# Side-chain recognition between a minibinder and a Mycolicibacterium cyclase domain

The target is a guanylate cyclase domain-containing protein from Mycolicibacterium.

Target sequence: MSEAAPADATFAFVDLSGFTALTEMCGDEEAAHLAGRLVDLTRDSLTPHVSLVKSMGDAVMLHAPNPAQMMATIVALADYAAAEDAFLVLRVGIHHGSAVERHNDFFGHAVNTAARVTALAGAGQAIVTAPILPACEGLGLAIHPLGATSLRNIASPMAVYRVLLPPPRHPLDPVCGIRIDPRTSSYHLRVDGQDVWFCSSRCAERYSANNEGS

Starting minibinder, the first template: MKLDLDKVKNKKIKKLKSGDSINYQVRFEVDGEEFTLLARKDGDEFLAYLIREDGNAVVMTFPAEEIEDLVDNDDDEVFEFFVKRMEDKLD

Predicted starting complex, target first:
């Protein structure tokens, strides 16, 4: 009888960059631990009116009434994730639009769009659509237009923007994705004039093999 | 906007230290409105956000040397340091 009216809201998907590679290198137990840490950090980072809708393996889905409220949570979560020892870097997708709430979950075009833009994000990036930009500007985040972009199962190309989240302070191991303190690690290679840091010789060896074969 | 620190309620300070990283998350309430203060040490500076319940925020940076003596000794003074310097920018 009661009809849930469509309403505009902001949706974000947050996942762990490099989760598959970490699972292969460090095993299922460590991967499950990191997925649980993401959920815990997300709960701890929620700001008013933002909710954790559900978790899906190495990802979480968030809801907020507006982009500013969502972005406050995303920045808090990114800051805490960047400070975590041996944790992965986040990837985030954010869209604002119409959806229907049913049984404590959300359905509709806006939810699907948020999920699709997340797939475009690199490590430490959020991919956002135009309604999100004022909130990003208010937080002083760097914004880079990507132009009209085709999204899987979305009929028309959509303007999207890359937003840089607060970066981790130490470089990441490109093989397993964990943060490396350069002052304490002895594993690094110089590639094209830049240092690449690793948690172990295994990761360094894997990188050299992939770089030569790739 | 000015925040009356004598009216602060339900203040919860979470501090995370990891290596040379320091992060503060402070949740608090003034006159029925919830606020969030986030502050992160990044090298010689702190990057701080003072966020209203509706998500509007002030973002500022501060030399870490202005805060260093407080960081290990008095989390309440760290909180007050940021709020007093950032509140004038709230709408």
């Amino acid at each position: 009888m009661s009809e849930a009216a469509p309403a505009d809201a902001t949706f974000a998907f947050v996942d762990l960059s490099g989760f598959t590679a970490l699972t292969e290198m460090c095993g299922d137990e460590e991967a499950a631990h990191l997925a649980g840490r993401l959920v815990d950090l997300t709960r701890d980072s929620l700001t008013p009116h933002v909710s954790l809708v559900k978790s899906m393996g190495d990802a979480v889905m968030l809801h907020a009434p507006n982009p500013a409220q969502m972005m406050a949570t995303i920045v808090a979560l990114a800051d805490y994730a960047a400070a975590e020892d041996a944790f992965l870097v986040l990837r985030v997708g954010i869209h604002h639009g119409s959806a229907v709430e049913r049984h404590n979950d959300f359905f509709g075009h806006a939810v699907n769009t948020a999920a699709r833009v997340t797939a475009l994000a690199g490590a430490g990036q959020a991919i956002v659509t135009a309604p999100i930009l004022p909130a990003c500007e208010g937080l002083g985040l760097a914004i880079h237009p990507l132009g009209a972009t085709s999204l899987r199962n979305i009929a028309s190309p959509m303007a999207v923007y890359r937003v840089l989240l607060p970066p981790p302070r130490h470089p990441l191991d490109p093989v397993c994705g964990i943060r490396i303190d350069p002052r304490t690690s002895s594993y690094h290679l110089r590639v094209d004039g830049q240092d690449v840091w690793f948690c172990s010789s295994r990761c360094a060896e894997r990188y050299s093999a992939n770089n030569e074969g790739s | 906007m000015k925040l009356d620190l004598d009216k602060v309620k339900n203040k919860k300070i979470k501090k995370l230290k990891s290596g040379d990283s320091i992060n503060y998350q402070v949740r608090f309430e003034v006159d029925g409105e919830e606020f969030t203060l986030l502050a992160r040490k990044d090298g010689d500076e702190f990057l701080a956000y003072l966020i209203r319940e509706d998500g509007n925020a002030v973002v500022m940076t501060f030399p870490a040397e202005e805060i260093e003596d407080l960081v290990d000794n008095d989390d309440d003074e760290v909180f007050e340091f940021f709020v007093k310097r950032m509140e004038d920018k709230l709408d």

All structures and binding effects described here are computed estimates that only experiment could confirm.

## The binder's sheet and the target's backbone

R27T likely makes the design a looser binder than the template, which is retained. On the binder's second strand, Arg27 hydrogen-bonds to the backbone of target Asp44 and Leu46, where a helix gives way to a loop. The mutant cannot be placed reliably on the target, so its contacts are unknown. Threonine is probably too short to reach the carbonyl oxygens available to a long, positively charged donor.

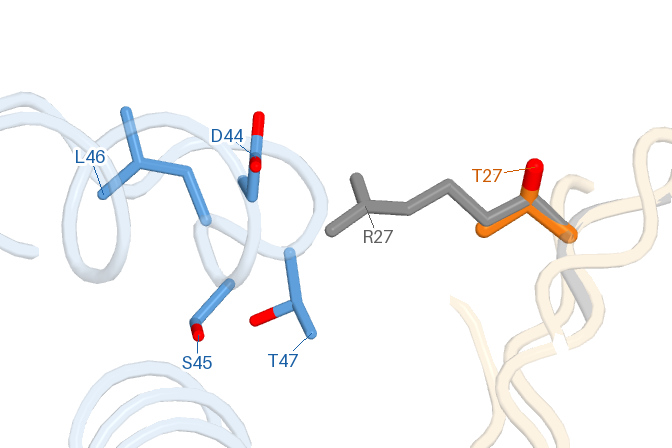
R27T laid onto the template's pose, with the old side chain in gray, the new one in orange, and target Asp44, Ser45, Leu46 and Thr47 in blue. Each close-up shows one of several predicted models, with close polar atoms joined by dashes; the discussion ignores those that don't recur across predictions.

Calculations indicate that Y49R strongly favors complex formation, and this mutant becomes the template. Tyr49, on the binder's fourth strand, rests against target Val75 and Leu139. Arginine keeps both contacts and adds a hydrogen bond to the Leu139 backbone. It plausibly suits this site because its hydrocarbon stem covers nonpolar side chains while its guanidinium group reaches a carbonyl at the end of a helix. New packing elsewhere may contribute: binder Ser18, Gln25 and Ile51 meet target Ala83, Ala76 and Leu139, respectively.

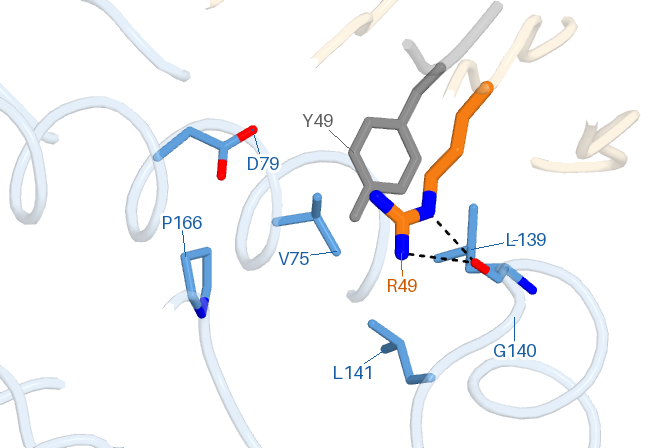
Y49R with target Val75, Asp79, Leu139 and their neighbors.

## The first and third strands

Predicted binding after K14R is essentially unchanged, and the replacement is set aside. In the template, Lys14 of the binder's first strand lies against target Tyr80 and hydrogen-bonds to it. Arginine preserves the packing but bonds to the backbone of target Asp44 instead. Trading one polar partner for another may explain the even result.

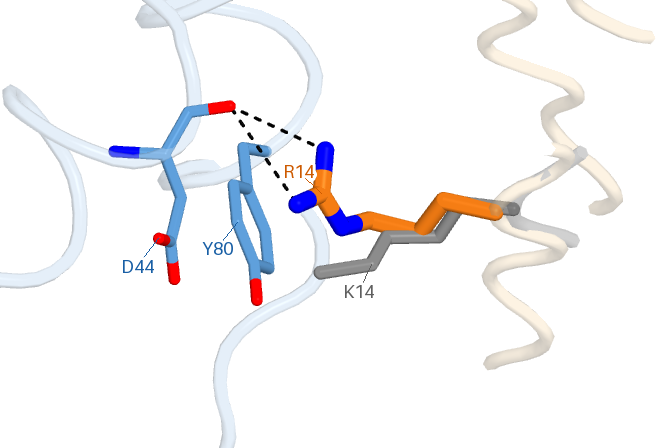
K14R beside target Asp44 and Tyr80.

Given L16A/E34R/T36V, modelled binding stays level, and the template stands. Shortening binder Leu16 to alanine removes its contact with target Tyr80. On the third strand, binder residue 34 still meets target Pro48 despite the charge reversal, and residue 36 still meets target Thr47. Either the leucine contact matters little or the replacements offset one another.

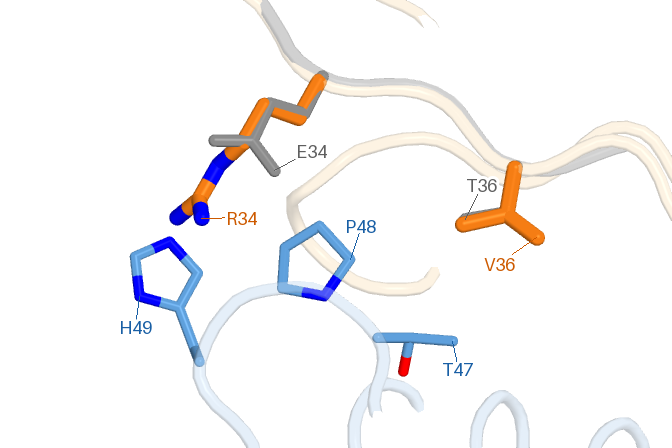
T36V and E34R near target Thr47, Pro48 and His49.

When T36V alone modifies the binder, its computed affinity holds steady, so threonine is kept. Both residues are β-branched and similar in size, and both lie against target Thr47. The binder's hydroxyl therefore seems dispensable, and a methyl group in its place offers no evident advantage.

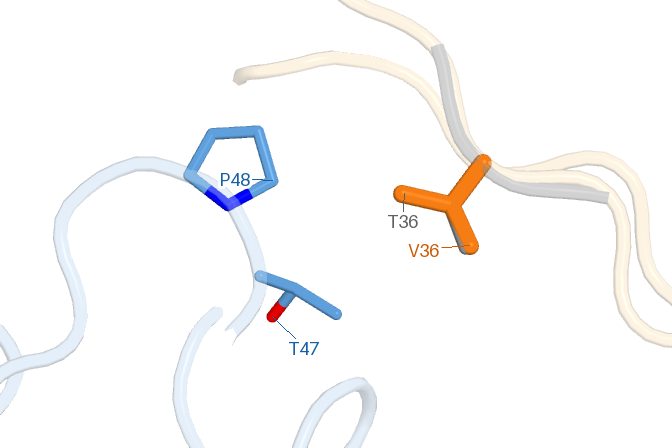
T36V opposite target Thr47 and Pro48.

## The target's helical face

Versus the template, the R49K mutant is probably a much weaker binder, and it is not carried forward. Lysine still touches target Leu139 but loses arginine's hydrogen bond to that residue's backbone and its packing against target Val75. Binder Ser18 and Gln25 also cease to pack against target Ala83 and Ala76. Positive charge alone appears insufficient here: the broad, flat guanidinium group may allow simultaneous packing and hydrogen bonding where an ammonium group does not.

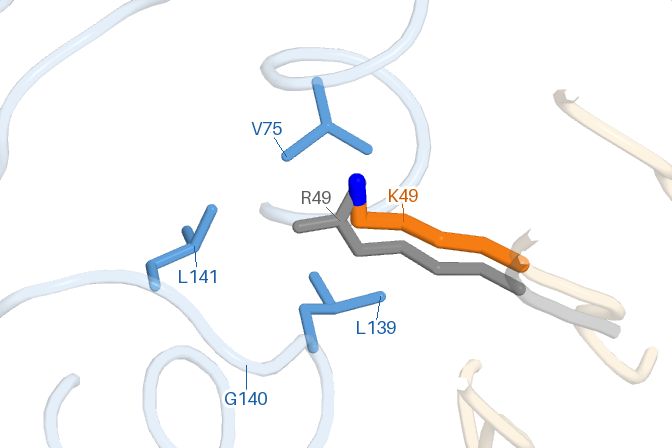
R49K with target Val75, Leu139, Gly140 and Leu141.

Q25K/L38E/K41L likely makes the design a far looser binder, leaving the template in place. Binder Gln25 originally contacts target Ala76 and hydrogen-bonds to its backbone, while binder Leu38 covers target Val75 and Ala76. Binder Lys41 has no consistent partner. No dependable arrangement emerges for the mutant complex. Bringing charged groups against a largely nonpolar helix surface could carry a heavy desolvation cost, although the loss cannot be assigned to any one replacement.

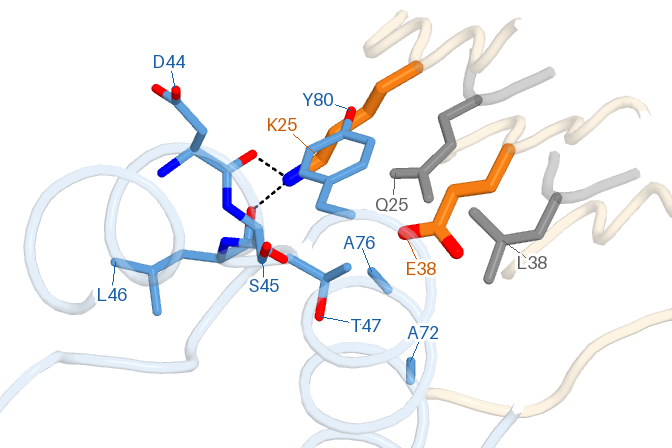
Q25K and L38E amid target residues including Ala72, Ala76 and Tyr80.

Calculations indicate that Q25L disfavors complex formation, so glutamine stays. Leucine on the second strand gives up both the packing and the backbone hydrogen bond at target Ala76. It lies against target Tyr80 instead, with a hydrogen bond through its own backbone. Binder Lys14 and Asn23 also gain contacts with that tyrosine, but binder Ser18, Arg27 and Glu53 lose theirs with target Ala83, Ser45 and Pro48, respectively. The glutamine amide may help align the sheet in a way that added nonpolar surface cannot.

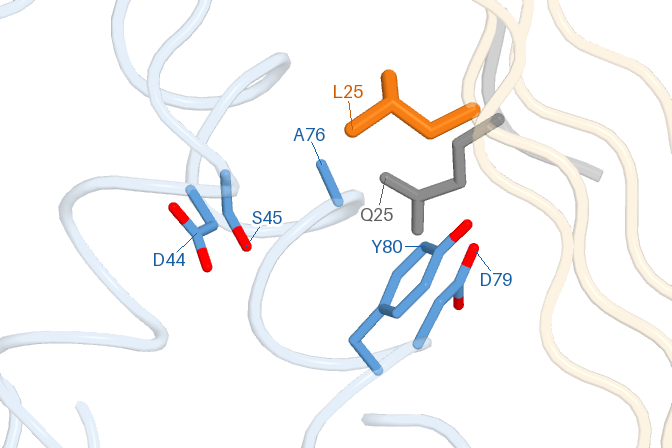
Q25L near target Ala76, Asp79 and Tyr80.

## The rim of the interface

Predicted binding after S18F/T36Y/D54Q is sharply reduced, and none of these replacements is kept. In the template, binder Ser18 sits against target Ala83 and Arg169 and hydrogen-bonds to target His170. Binder Thr36 meets target Thr47, and binder Asp54 only grazes target Asn66, Ala68 and Gln69. The mutant's position on the target is uncertain. Aromatic rings may crowd sites occupied by small hydroxyl-bearing residues, but the individual effects are unresolved.

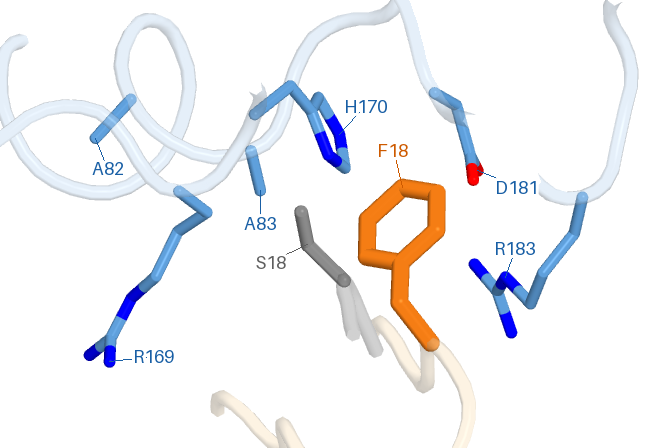
S18F among target residues including Ala83, Arg169, His170 and Arg183.

Given D54T, expected binding stays level, and the template is unchanged. Like aspartate, threonine in this binder loop merely brushes target Asn66, Ala68 and Gln69, which suggests that the negative charge contributes little. The adjacent binder residue Glu53 loses its hydrogen bond and packing with target His49, while binder Leu16 gains contact with target Ala83.

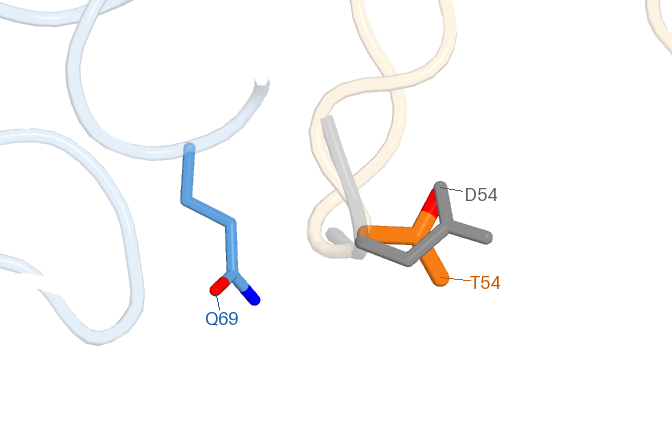
D54T beside target Gln69.

When G55T modifies the binder, its computed affinity falls steeply, so glycine remains. Gly55, on the binder's fifth strand, makes only glancing contact with target Ala68 and Gln69, and the mutant yields no trustworthy bound model. Such faint contacts do not explain the loss. There may be no room for a branched side chain, or the binder may need backbone angles that only glycine adopts comfortably.

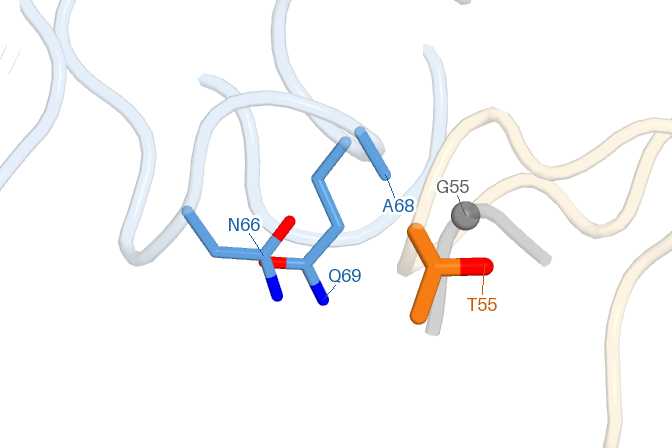
G55T superimposed on the template's pose, near target Asn66, Ala68 and Gln69.

## Across the binder's sheet

Versus the template, the K14R/S21L/E34R mutant is probably the stronger binder, and it becomes the new template. Where binder Lys14 engaged only target Tyr80, Arg14 packs against both Asp44 and Tyr80 of the target. It also hydrogen-bonds to target Ser45 and the Asp44 backbone, while its own backbone bonds to Tyr80. Binder Leu21 and Arg34 keep their predecessors' contacts with target Arg169 and Pro48, respectively.

Elsewhere, the backbone of binder Leu16 gains a hydrogen bond to target Tyr80, and binder Ser18 leaves target Ala83 and bonds to target Arg183. Binder Arg40 no longer sits close to the like charge of target Arg169. Richer hydrogen bonding and reduced repulsion could account for the gain. K14R was neutral alone and S21L has not been isolated, so the credit belongs to the combination.

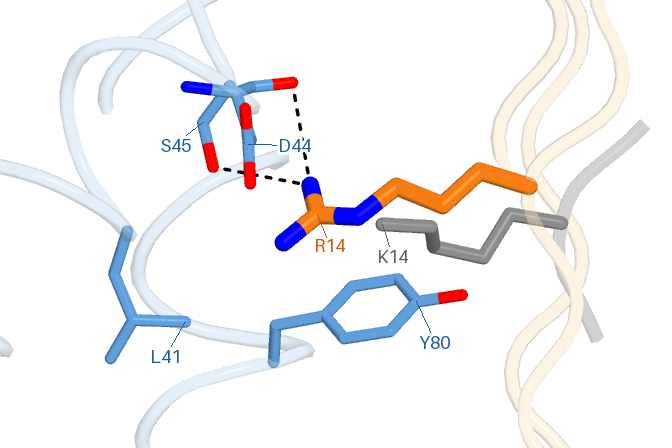
K14R with target Leu41, Asp44, Ser45 and Tyr80.

N23V/T36F/R49K likely makes the design a much looser binder than this template, and it is discarded. Binder Asn23, on the second strand, hydrogen-bonds to the backbone of target Asp79 and both packs against and bonds to target Tyr80. The mutant cannot be positioned with confidence, but valine has no side-chain donor, and phenylalanine at binder position 36 may crowd target Thr47. R49K was already very unfavorable alone on the previous template, so the other replacements need not be harmful to explain this result.

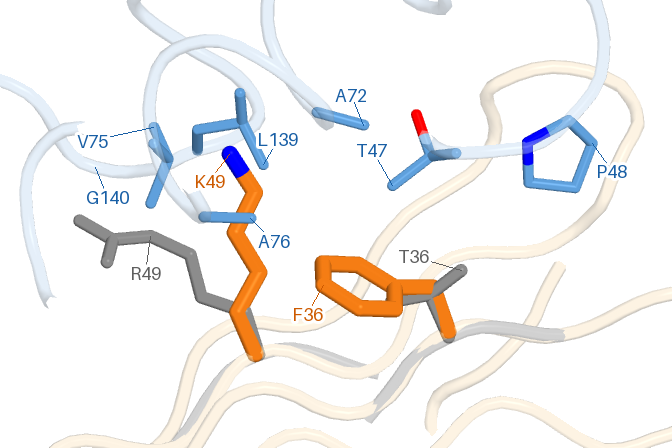
R49K and T36F laid onto the template's pose, with target Thr47, Pro48, Val75 and Leu139.

Calculations indicate that N23Y/L38V/G55L strongly disfavors complex formation, and the template is retained. With no reliable model of this complex, any explanation rests on the old contacts. Tyrosine removes the binder amide that bonds to target Asp79, and valine shortens the side chain covering target Val75 and Ala76. Leucine adds bulk at binder position 55, where threonine was poorly tolerated. Any or all of these could contribute.

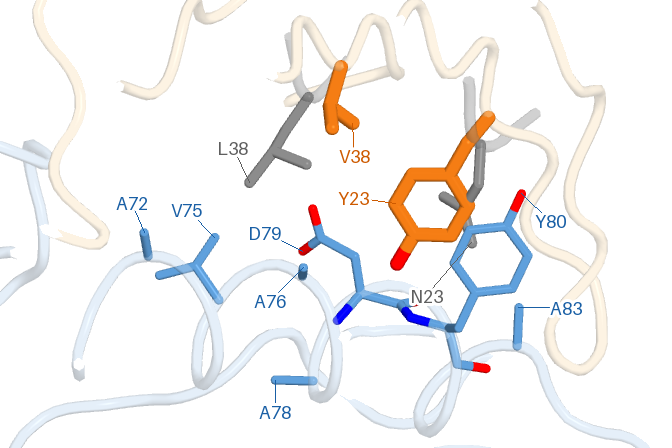
N23Y and L38V overlaid on the template's pose, facing target Val75, Ala76, Asp79 and Tyr80.

## The target segment from Asp44 to His49

Predicted binding after R34E is about the same, so arginine stays. The restored glutamate lies against target Pro48 just as arginine does, suggesting that this contact is indifferent to charge and that E34R contributed little to the earlier gain. Binder Leu16 loses its backbone bond to target Tyr80, and binder Gln25 loses its contacts with target Ala76, without apparent cost. Separation from Ala76 is therefore unlikely to be the whole explanation for Q25L.

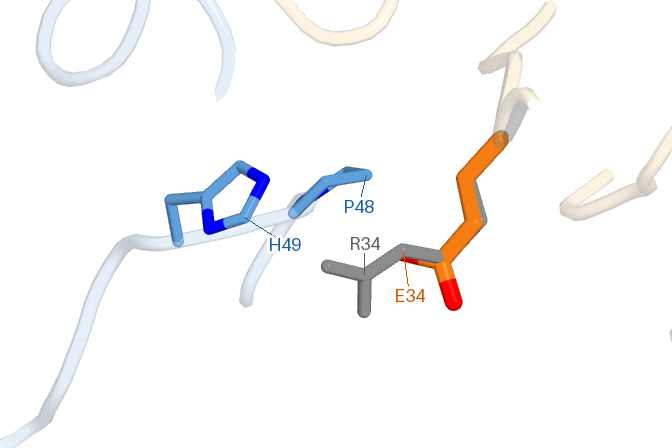
R34E next to target Pro48 and His49.

Given R27K, modelled binding stays level, and the template stands. Binder Arg27 here hydrogen-bonds to the backbone of target Ser45 and Leu46, whereas lysine bonds to that of Asp44 and Leu46. Binder Gln25 shifts from target Ala76 toward Tyr80, binder Leu16 trades its Tyr80 hydrogen bond for packing against target Ala83, and binder Ser18 gains a bond to target Asp181. Together with R27T, this suggests that position 27 needs a long, positive donor but, unlike position 49, accepts either kind.

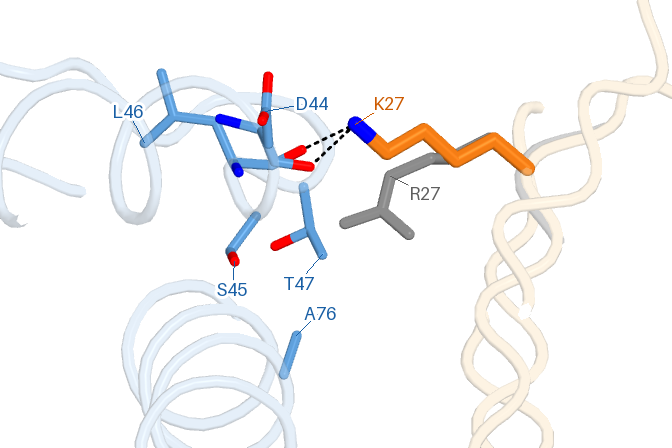
R27K with target Asp44, Ser45, Leu46, Thr47 and Ala76.

## The interface as a whole

The best design carries K14R/S21L/E34R/Y49R. It is predicted to bind far better than the starting design, and its interface is modelled with confidence.

Its sequence: MKLDLDKVKNKKIRKLKSGDLINYQVRFEVDGERFTLLARKDGDEFLARLIREDGNAVVMTFPAEEIEDLVDNDDDEVFEFFVKRMEDKLD

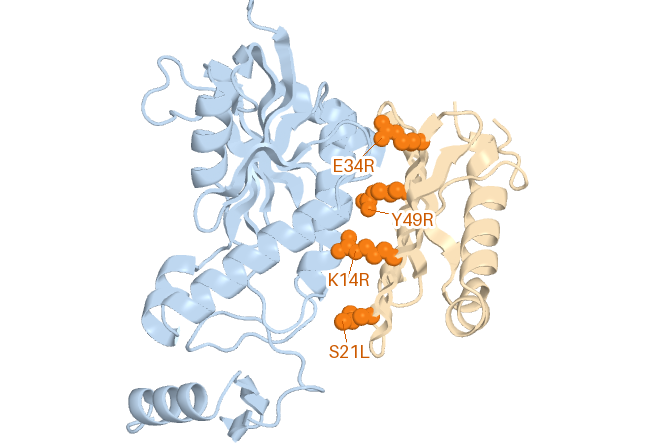
The whole complex, with the target in pale blue, the binder in pale orange and the side chains that differ from the start as orange spheres.

The predictions favor a sheet that covers the target's nonpolar helical surface and offers hydrogen bonds to the exposed backbone around it. The clearest preference is for arginine at binder position 49, which does both at target Val75 and Leu139. Binder Leu38, Ile51 and Val59 supply further nonpolar cover, though none was varied alone. The favored polar groups are arginine or lysine at binder position 27, reaching the backbone near target Leu46, and glutamine rather than leucine at position 25.

Binder Arg14 and Leu21 are favored as part of a combination, with the arginine bridging target Asp44 and Tyr80. The best model also keeps binder Asn23 against target Asp79 and Tyr80, and a salt bridge from binder Arg40 to Asp79. Binder position 34 accepts either charge, position 36 accepts threonine or valine, and position 54 accepts aspartate or threonine.

The predictions argue against lysine or tyrosine at binder position 49, a short side chain at 27, and added bulk at Gly55. Less certainly, because the evidence comes from combined replacements, they also discourage charges at binder positions 25 and 38 and aromatic rings at 18, 23 and 36.